# Reshaping a nanobody against ribosomal protein uL24

A lysine on a surface loop, just past a cysteine and a glycine, offers a binder both a positive charge and a long hydrocarbon stem. It belongs to the target, large ribosomal subunit protein uL24 from the Terrabacteria group, and the binder here was a 117-residue nanobody.

Target sequence: MYIKKGDKVQVLSGKDRGKQGVVLRALPAENKVVVEGVSVVKKAVKPNAANQQGGIVSQEAPIDASNVNLVCPECGKVTRVGHEKDGKNKLRVCKKCGHKF

Starting nanobody: QVQLAESGGGLVQPGGSLRLSCSASGGTDGINYMGWYRQAPGKQRELVASITDFGGTTTNYADSVKGRFTISRDNVEKRVYLEMNNLKPEDTAVYYCNAQVLIDDYWGQGTQVTVSS

This is the structural model for those sequences.
């Protein structure tokens, strides 16, 4: 899976098709990602140290990584990516503008 | 299929100002990116400014135009504007409106901007 935490992505299909968001968490073992504002569900949360009152919160459920495309950080377009090695690092190459990231 | 129409180009003296406008029609639902590109003779088309809906309104500018150009958008009328101030001869080019729907790009016909004394 080449999608990383902090990437901008666009959802390809389903009820959230066309929505864009930042990857909050990558789940490589499951080939899934959690994307801000995508697949939002309501969940009851018991009181804890960070939220002493508890209640109902909205949170993003994981979605299949194959259901998103990257948004290029340089040109801002939704794009497929190529791949290129830079020493030990693998870079993603924007197919719209050629930016390596 | 989105159709784009640019207007507002012309001849202006150095230090002058122009306001470009681009209207989108046809299948404009799902536009997630609009931008202005320019191409001078013998050069590659280059990004000037873009505007997206990510996290609210997000704008981006080429370094060569920062502080001089402003992109803005009217979502009701499906228009994007480029306000160009303190124009320089090196800004001379054909300016193209660009929109993206999902992953597909659409381009206008272009409008000529010439900065000359």

All structures and outcomes were computed, and none was confirmed by experiment. Numbering runs sequentially along each chain rather than following an antibody scheme.

In the starting model, that lysine, target K77, was surrounded by binder residues Y33, Y37, N98, Q100 and D105. Binder F54 lay against target K8 and Q20 to V22, and L102 touched target R17. Every replacement below is in the binder, and each mutant was compared with the current lead, the best design up to that point.

## Y33→L

Y33 in CDR1 rested on target G76 and K77 and hydrogen-bonded to the backbone of C75. The predicted effect of Y33→L was to weaken binding greatly. The mutant could not be placed reliably on the target, perhaps because this interface depended on tyrosine's ring or hydroxyl.

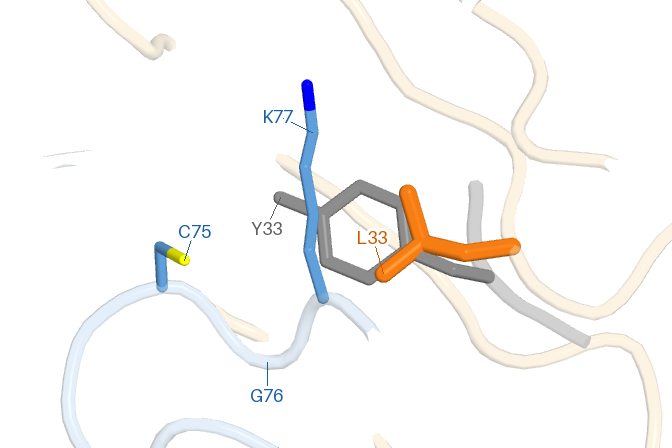
Y33→L beside target C75, G76 and K77, with the old side chain gray, the new one orange and target residues blue. Throughout, dashed lines are the polar contacts of just the one model drawn; the text goes by what most predictions agree on, which may be fewer bonds.

## G30→F

G30, also in CDR1, made no lasting contact with the target. The G30→F mutant's affinity was estimated to be higher than the starting design's, and it became the current lead. The new ring lay against target R17 and G18. Arginine's long side chain and the exposed backbone of a glycine both suit a flat ring, which probably explains the gain.

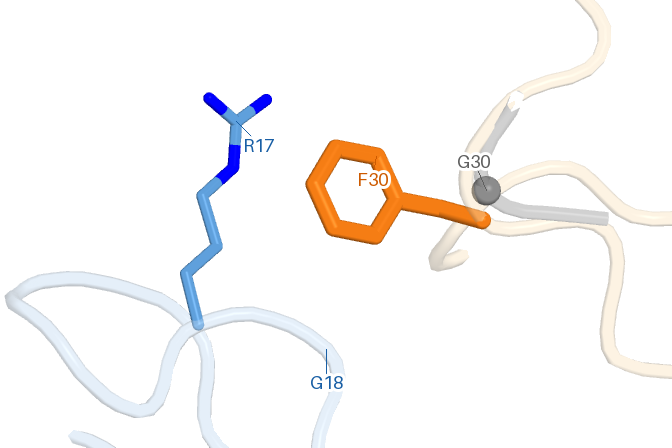
G30→F beside target R17 and G18.

## F30→N + N32→L + Q100→E + D105→W

F30 covered target R17 and G18, and N32 touched Q20. In CDR3, Q100 lay along target K77 and V78 and hydrogen-bonded to the V78 backbone, while D105 formed salt bridges with K77 and K96. This mutant was predicted to bind much more weakly than the current lead. It had no dependable pose, and the loss cannot be assigned to any one replacement.

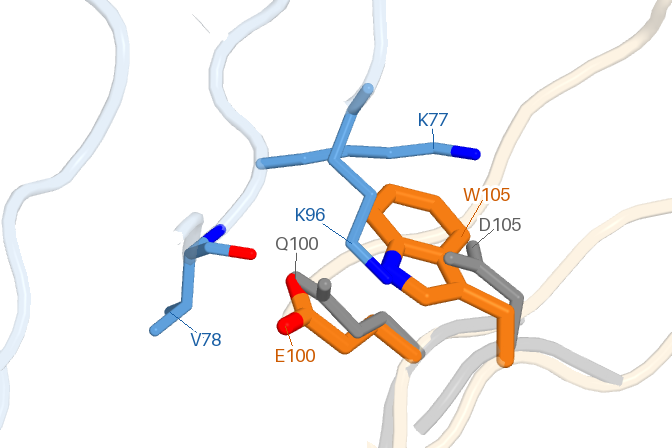
Q100→E + D105→W overlaid on the lead's pose, near target K77, V78 and K96.

## Y33→L with F30 present

In the current lead, Y33 still rested on target G76 and K77. Modelled binding deteriorated with Y33→L. Leucine kept the contact with K77 but not G76, so it apparently covered less of the loop in this setting.

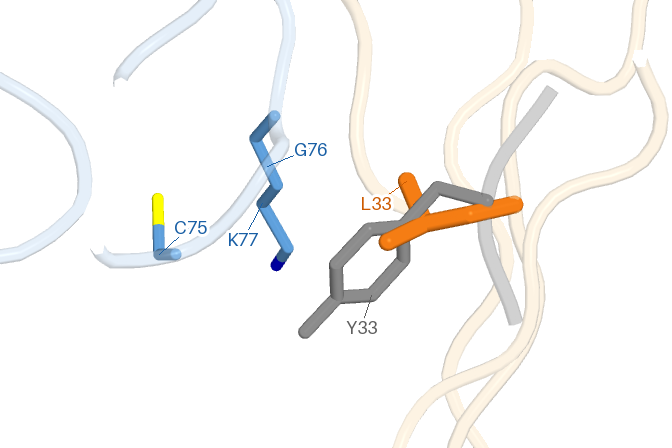
Y33→L beside target C75, G76 and K77.

## Y33→G

Y33→G removed the whole side chain that sat on target G76 and K77. Its predicted effect was to weaken binding sharply. Glycine held no consistent contact, suggesting that this position needs some bulk against the loop.

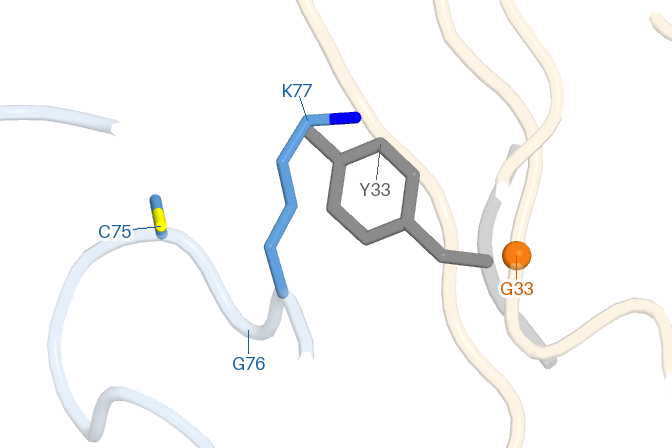
Y33→G beside target C75, G76 and K77.

## Q100→N

Q100→N shortened by one carbon the residue that lay along target K77 and V78 and bonded to the V78 backbone. Affinity was estimated to be far below the current lead's. No trustworthy pose emerged, though the shorter reach may have been hard to accommodate in these surroundings.

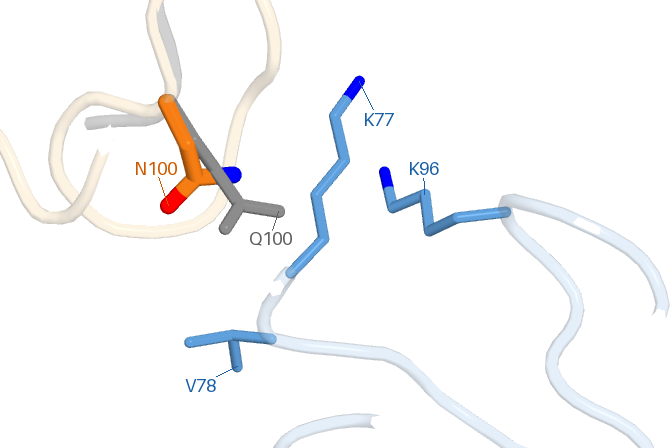
Q100→N overlaid on the lead's pose, near target K77, V78 and K96.

## G55→D + T58→K + Q100→N + L102→F

G55 and T58 in CDR2 had no regular target partners, Q100 lay along target K77 and V78, and L102 touched only R17. This mutant was predicted to bind more strongly and became the current lead, with all four replacements carried forward.

F102 spread across target Q10, L12, R17 and G18. D55 formed a salt bridge with target K8, while K58 just grazed P73. N100 kept the K77 contact and the V78 backbone bond, and D105 now also pressed against K96. Broader packing and a new charge pair are both plausible contributors, but neither was isolated. A replacement that had been costly alone was evidently tolerable in this company.

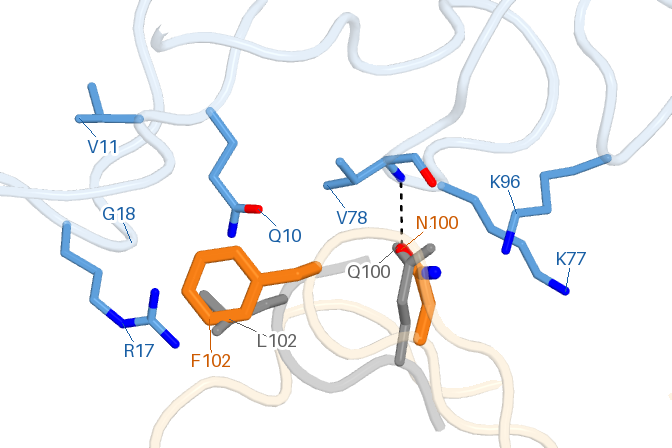
L102→F + Q100→N among target Q10, R17, G18, K77 and V78.

## D105→W

D105 lay against target K77 and K96 and formed salt bridges with both. Computed binding fell steeply with D105→W, and the model found no convincing pose. A bulky neutral ring is probably a poor substitute for a small acid between two lysines.

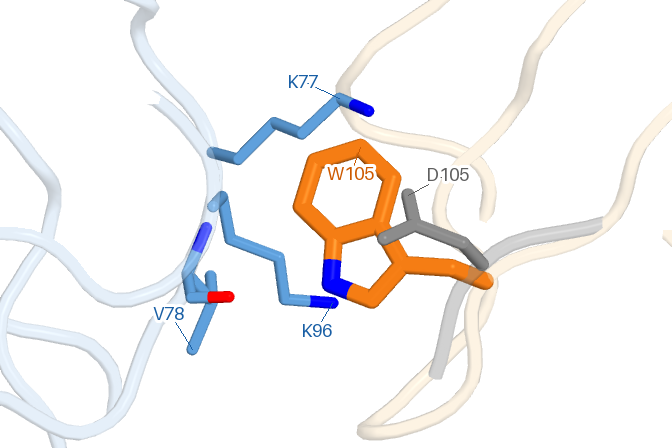
D105→W overlaid on the lead's pose, near target K77, V78 and K96.

## F30→G + Y33→L + D53→I + D55→L

F30 covered target R17 and G18, Y33 sat on G76 and K77, D53 had no stable partner, and D55 paired with K8. The predicted effect was to leave binding about as it was, and the lead was retained.

G30 only brushed target Q10, I53 and L55 made no lasting contact, and F102 and D105 lost their packing on L12 and K77 respectively. However, L33 reached both G76 and K77, while N32 gained hydrogen bonds to target Q20 and the G76 backbone and settled against V78. Gains and losses may have cancelled.

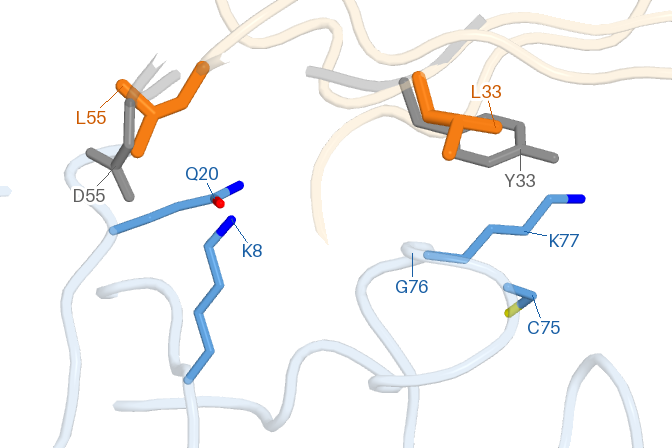
Y33→L + D55→L near target K8, Q20, G76 and K77.

## F30→I + F54→K + N100→Q + I103→L

F30 covered target R17 and G18, F54 touched Q20, and N100 engaged K77 and the V78 backbone. I103 lay on target T79 and R80, with a backbone hydrogen bond to K96. Estimated affinity was lower than the current lead's.

I30 scarcely reached R17 and G18, K54 had no consistent contact, and L103 shifted to target L12 and V78. The Y37 hydrogen bond to K77 and the D55 salt bridge to K8 disappeared. Q100 regained packing on V78, T52 met G76, and the F102 backbone bonded to Q10, but these gains apparently did not cover the losses.

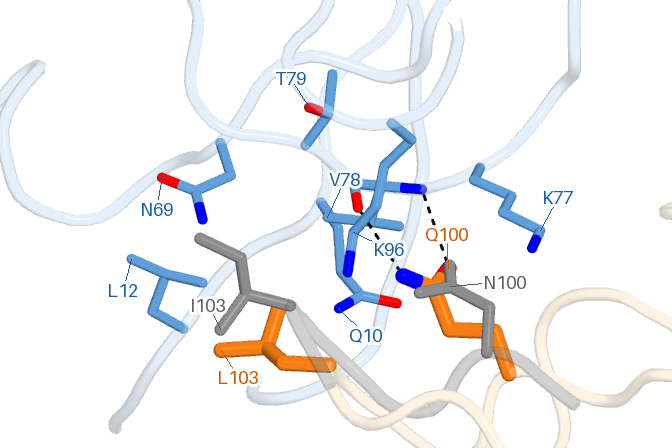
I103→L + N100→Q among target L12, K77, V78, T79 and K96.

## F30→W + Y33→D + F102→W + D104→T

F30 and F102 shared the target patch around R17 and G18, Y33 sat on G76 and K77, and D104 grazed K96. This binder was predicted to bind far more weakly than the current lead, and its placement was uncertain. Two larger rings may have crowded one patch, or aspartate may have packed poorly at position 33.

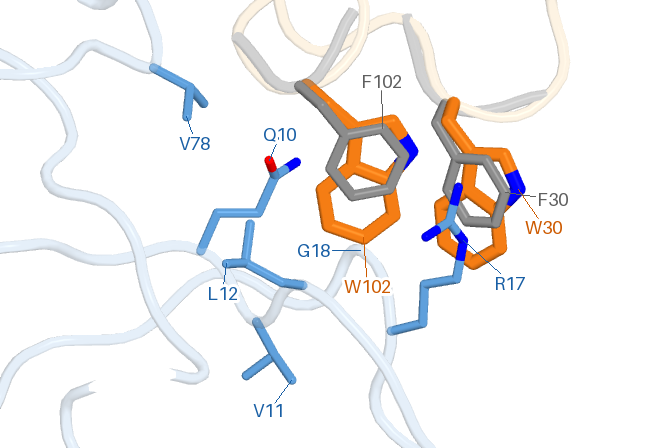
F102→W + F30→W overlaid on the lead's pose, near target Q10, L12, R17 and G18.

## F30→V + N32→K + Y33→R + I103→V

F30 covered target R17 and G18, and N32 lightly touched Q10, Q20 and V78. Y33 sat on target G76 and K77, and I103 on T79 and R80. Modelled binding deteriorated severely, with no reliable pose. Added positive charge near target K77 is one possible cause, and smaller hydrophobic side chains are another.

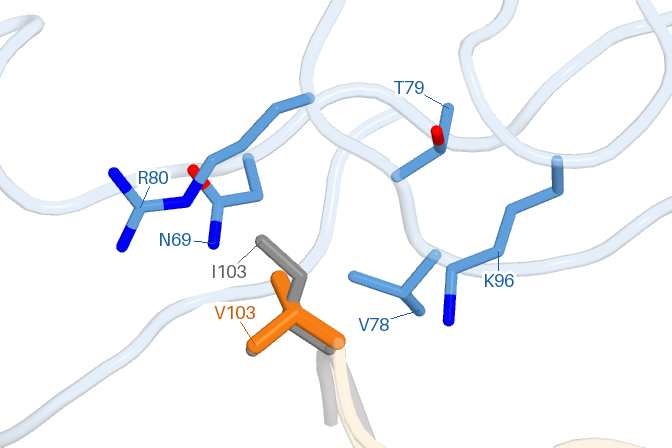
I103→V overlaid on the lead's pose, near target N69, V78, T79, R80 and K96.

## T52→R

T52 in CDR2 made only glancing contact with target G76. The predicted effect of T52→R was to weaken binding greatly. Without a credible pose the cause is unclear, although a long arginine may have lacked room in this lead.

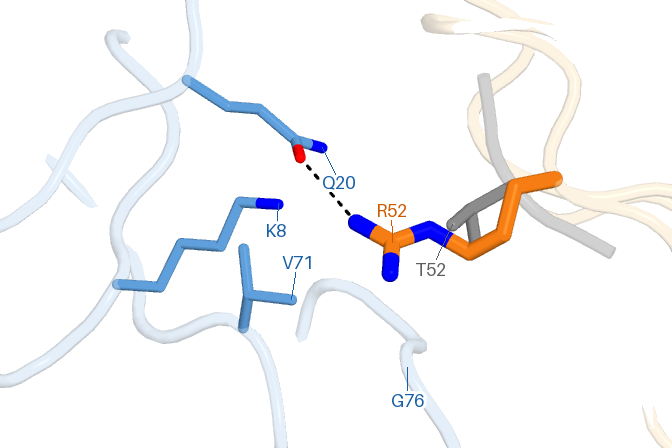
T52→R near target K8, Q20, V71 and G76.

## F30→G + D53→E + D55→G + N100→Q

These replacements restored three starting residues and lengthened D53, which had no target partner. F30 had covered target R17 and G18, D55 had paired with K8, and N100 had engaged K77 and the V78 backbone. Affinity was estimated to be below the current lead's.

G30, E53 and G55 made no lasting contacts, and F102 lost target Q10 and L12. Q100 kept its backbone bond and added packing on V78, so the thinner coverage elsewhere is the likelier cause.

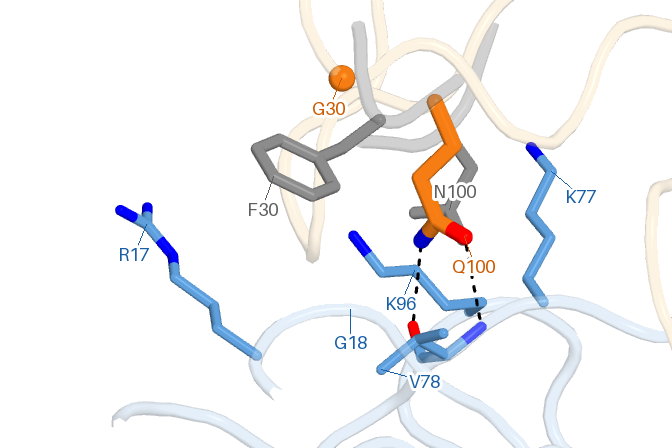
N100→Q + F30→G near target R17, G18, K77 and V78.

## T52→I + N100→D + D104→E + D105→N

T52 and D104 grazed target G76 and K96 respectively, N100 bonded to the V78 backbone, and D105 paired with K77 and K96. This mutant was predicted to bind much more weakly, and no pose was well supported. Neutral N105 cannot form salt bridges, and aspartate lacks asparagine's side-chain hydrogen-bond donor, though neither replacement was tested alone.

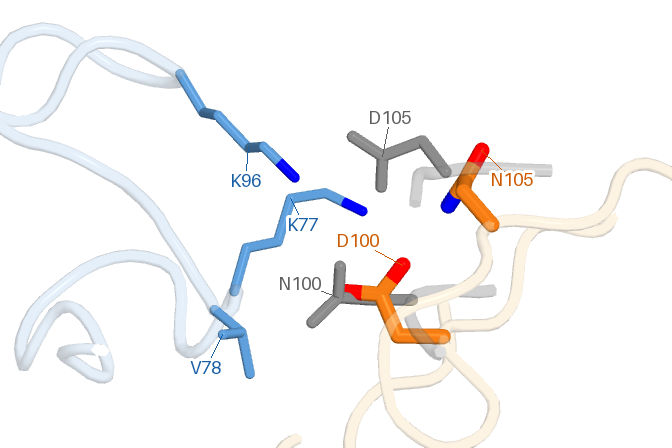
N100→D + D105→N near target K77, V78 and K96.

## I103→L

I103 lay on target T79 and R80, and its backbone bonded to K96. Computed binding dropped sharply with I103→L, leaving no dependable pose. The contacts do not explain so large a response to moving one methyl branch.

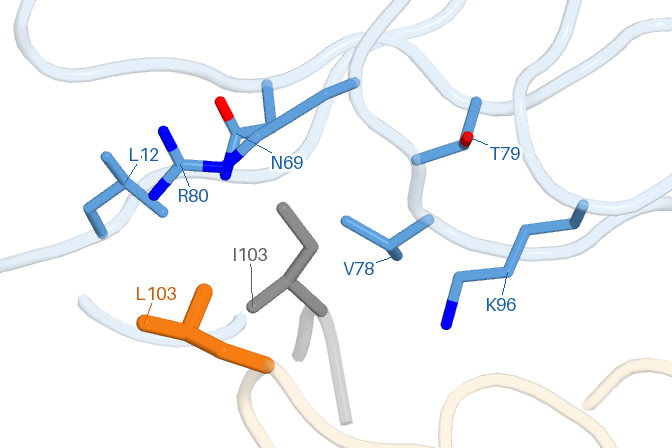
I103→L overlaid on the lead's pose, near target V78, T79, R80 and K96.

## Y33→L with F30, D55, K58, N100 and F102 present

Y33 again rested on target G76 and K77. Here the predicted effect of Y33→L was to strengthen binding, and the mutant became the current lead.

L33 kept both contacts. Its neighbor N32 gained hydrogen bonds to target Q20 and the G76 backbone and packed against V78, while D55 lost its salt bridge to K8. N32 had made the same gains in the four-replacement mutant containing L33. The smaller side chain probably let CDR1 settle closer, but only once the surrounding interface had changed.

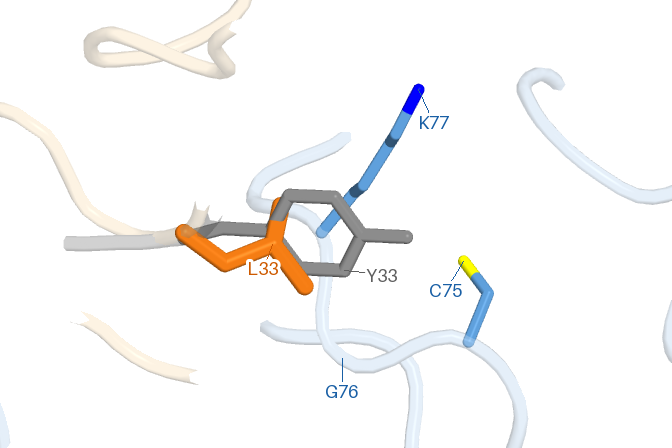
Y33→L beside target C75, G76 and K77.

## I103→L with L33 present

I103 now lay against target N69, V78, T79 and R80, keeping its backbone bond to K96. The I103→L mutant's affinity was estimated to be close to that of the current lead, which was retained. Leucine reproduced all those contacts, although F102 lost target L12. The interface containing L33 seemed more forgiving of this change in shape.

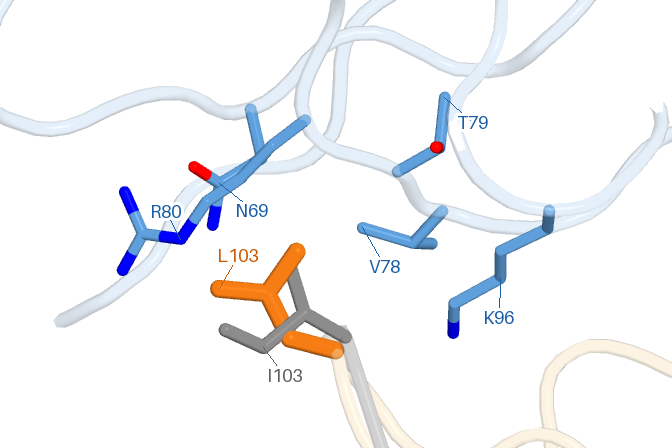
I103→L among target N69, V78, T79, R80 and K96.

## T52→R with L33 present

T52 had no regular target contact in this lead. With T52→R, the binder was predicted to bind about as strongly as before, and the replacement was not kept. R52 hydrogen-bonded to target Q20 and the G76 backbone and packed on G76, but it also came close to positively charged K8. Repulsion may have offset the new bonds.

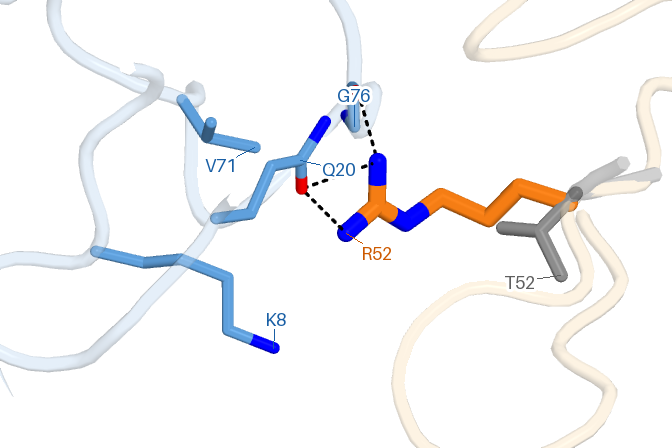
T52→R near target K8, Q20, V71 and G76.

## What the predictions favor against uL24

The best design carried G30→F + Y33→L + G55→D + T58→K + Q100→N + L102→F. It had a confidently modelled interface and was predicted to bind far better than the starting nanobody.

Final nanobody: QVQLAESGGGLVQPGGSLRLSCSASGGTDFINLMGWYRQAPGKQRELVASITDFDGTKTNYADSVKGRFTISRDNVEKRVYLEMNNLKPEDTAVYYCNANVFIDDYWGQGTQVTVSS

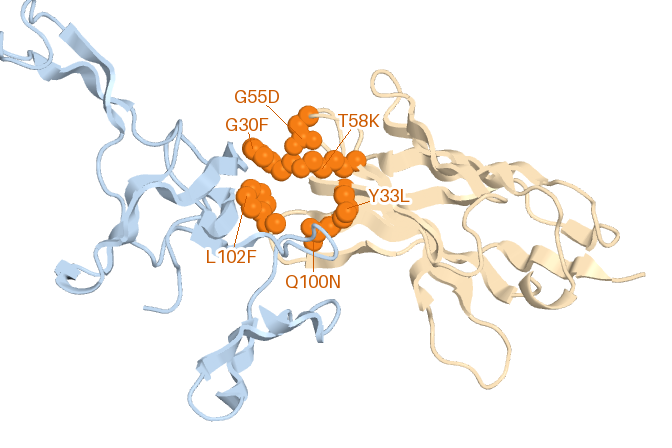
The final complex, with the target pale blue, the binder pale orange and side chains that differ from the start as orange spheres.

The predictions favor enclosing target K77. Binder Y37 and N98 supply hydrogen bonds, L33 and N100 pack against it, and an acid at 105 pairs with both K77 and K96. Position 100 suits a neutral amide that bonds to the target V78 backbone, with the preferred length depending on its surroundings.

They also favor phenylalanines at 30 and 102 over target R17 and G18, with F102 extending to Q10 and L12. Position 103 suits a branched hydrophobic residue against target N69 and V78 to R80, with isoleucine the safer choice. Leucine at 33 is favored only in the remodelled interface, where N32 can bond to target Q20 and the G76 backbone. The D55 salt bridge to target K8 appears dispensable.

The changes to avoid are stripping the side chain from position 33, replacing the acid at 105 with a bulky neutral residue, and probably adding positive charge beside the target's lysines. Context matters throughout, since Y33→L, I103→L and T52→R each had different predicted effects in different leads.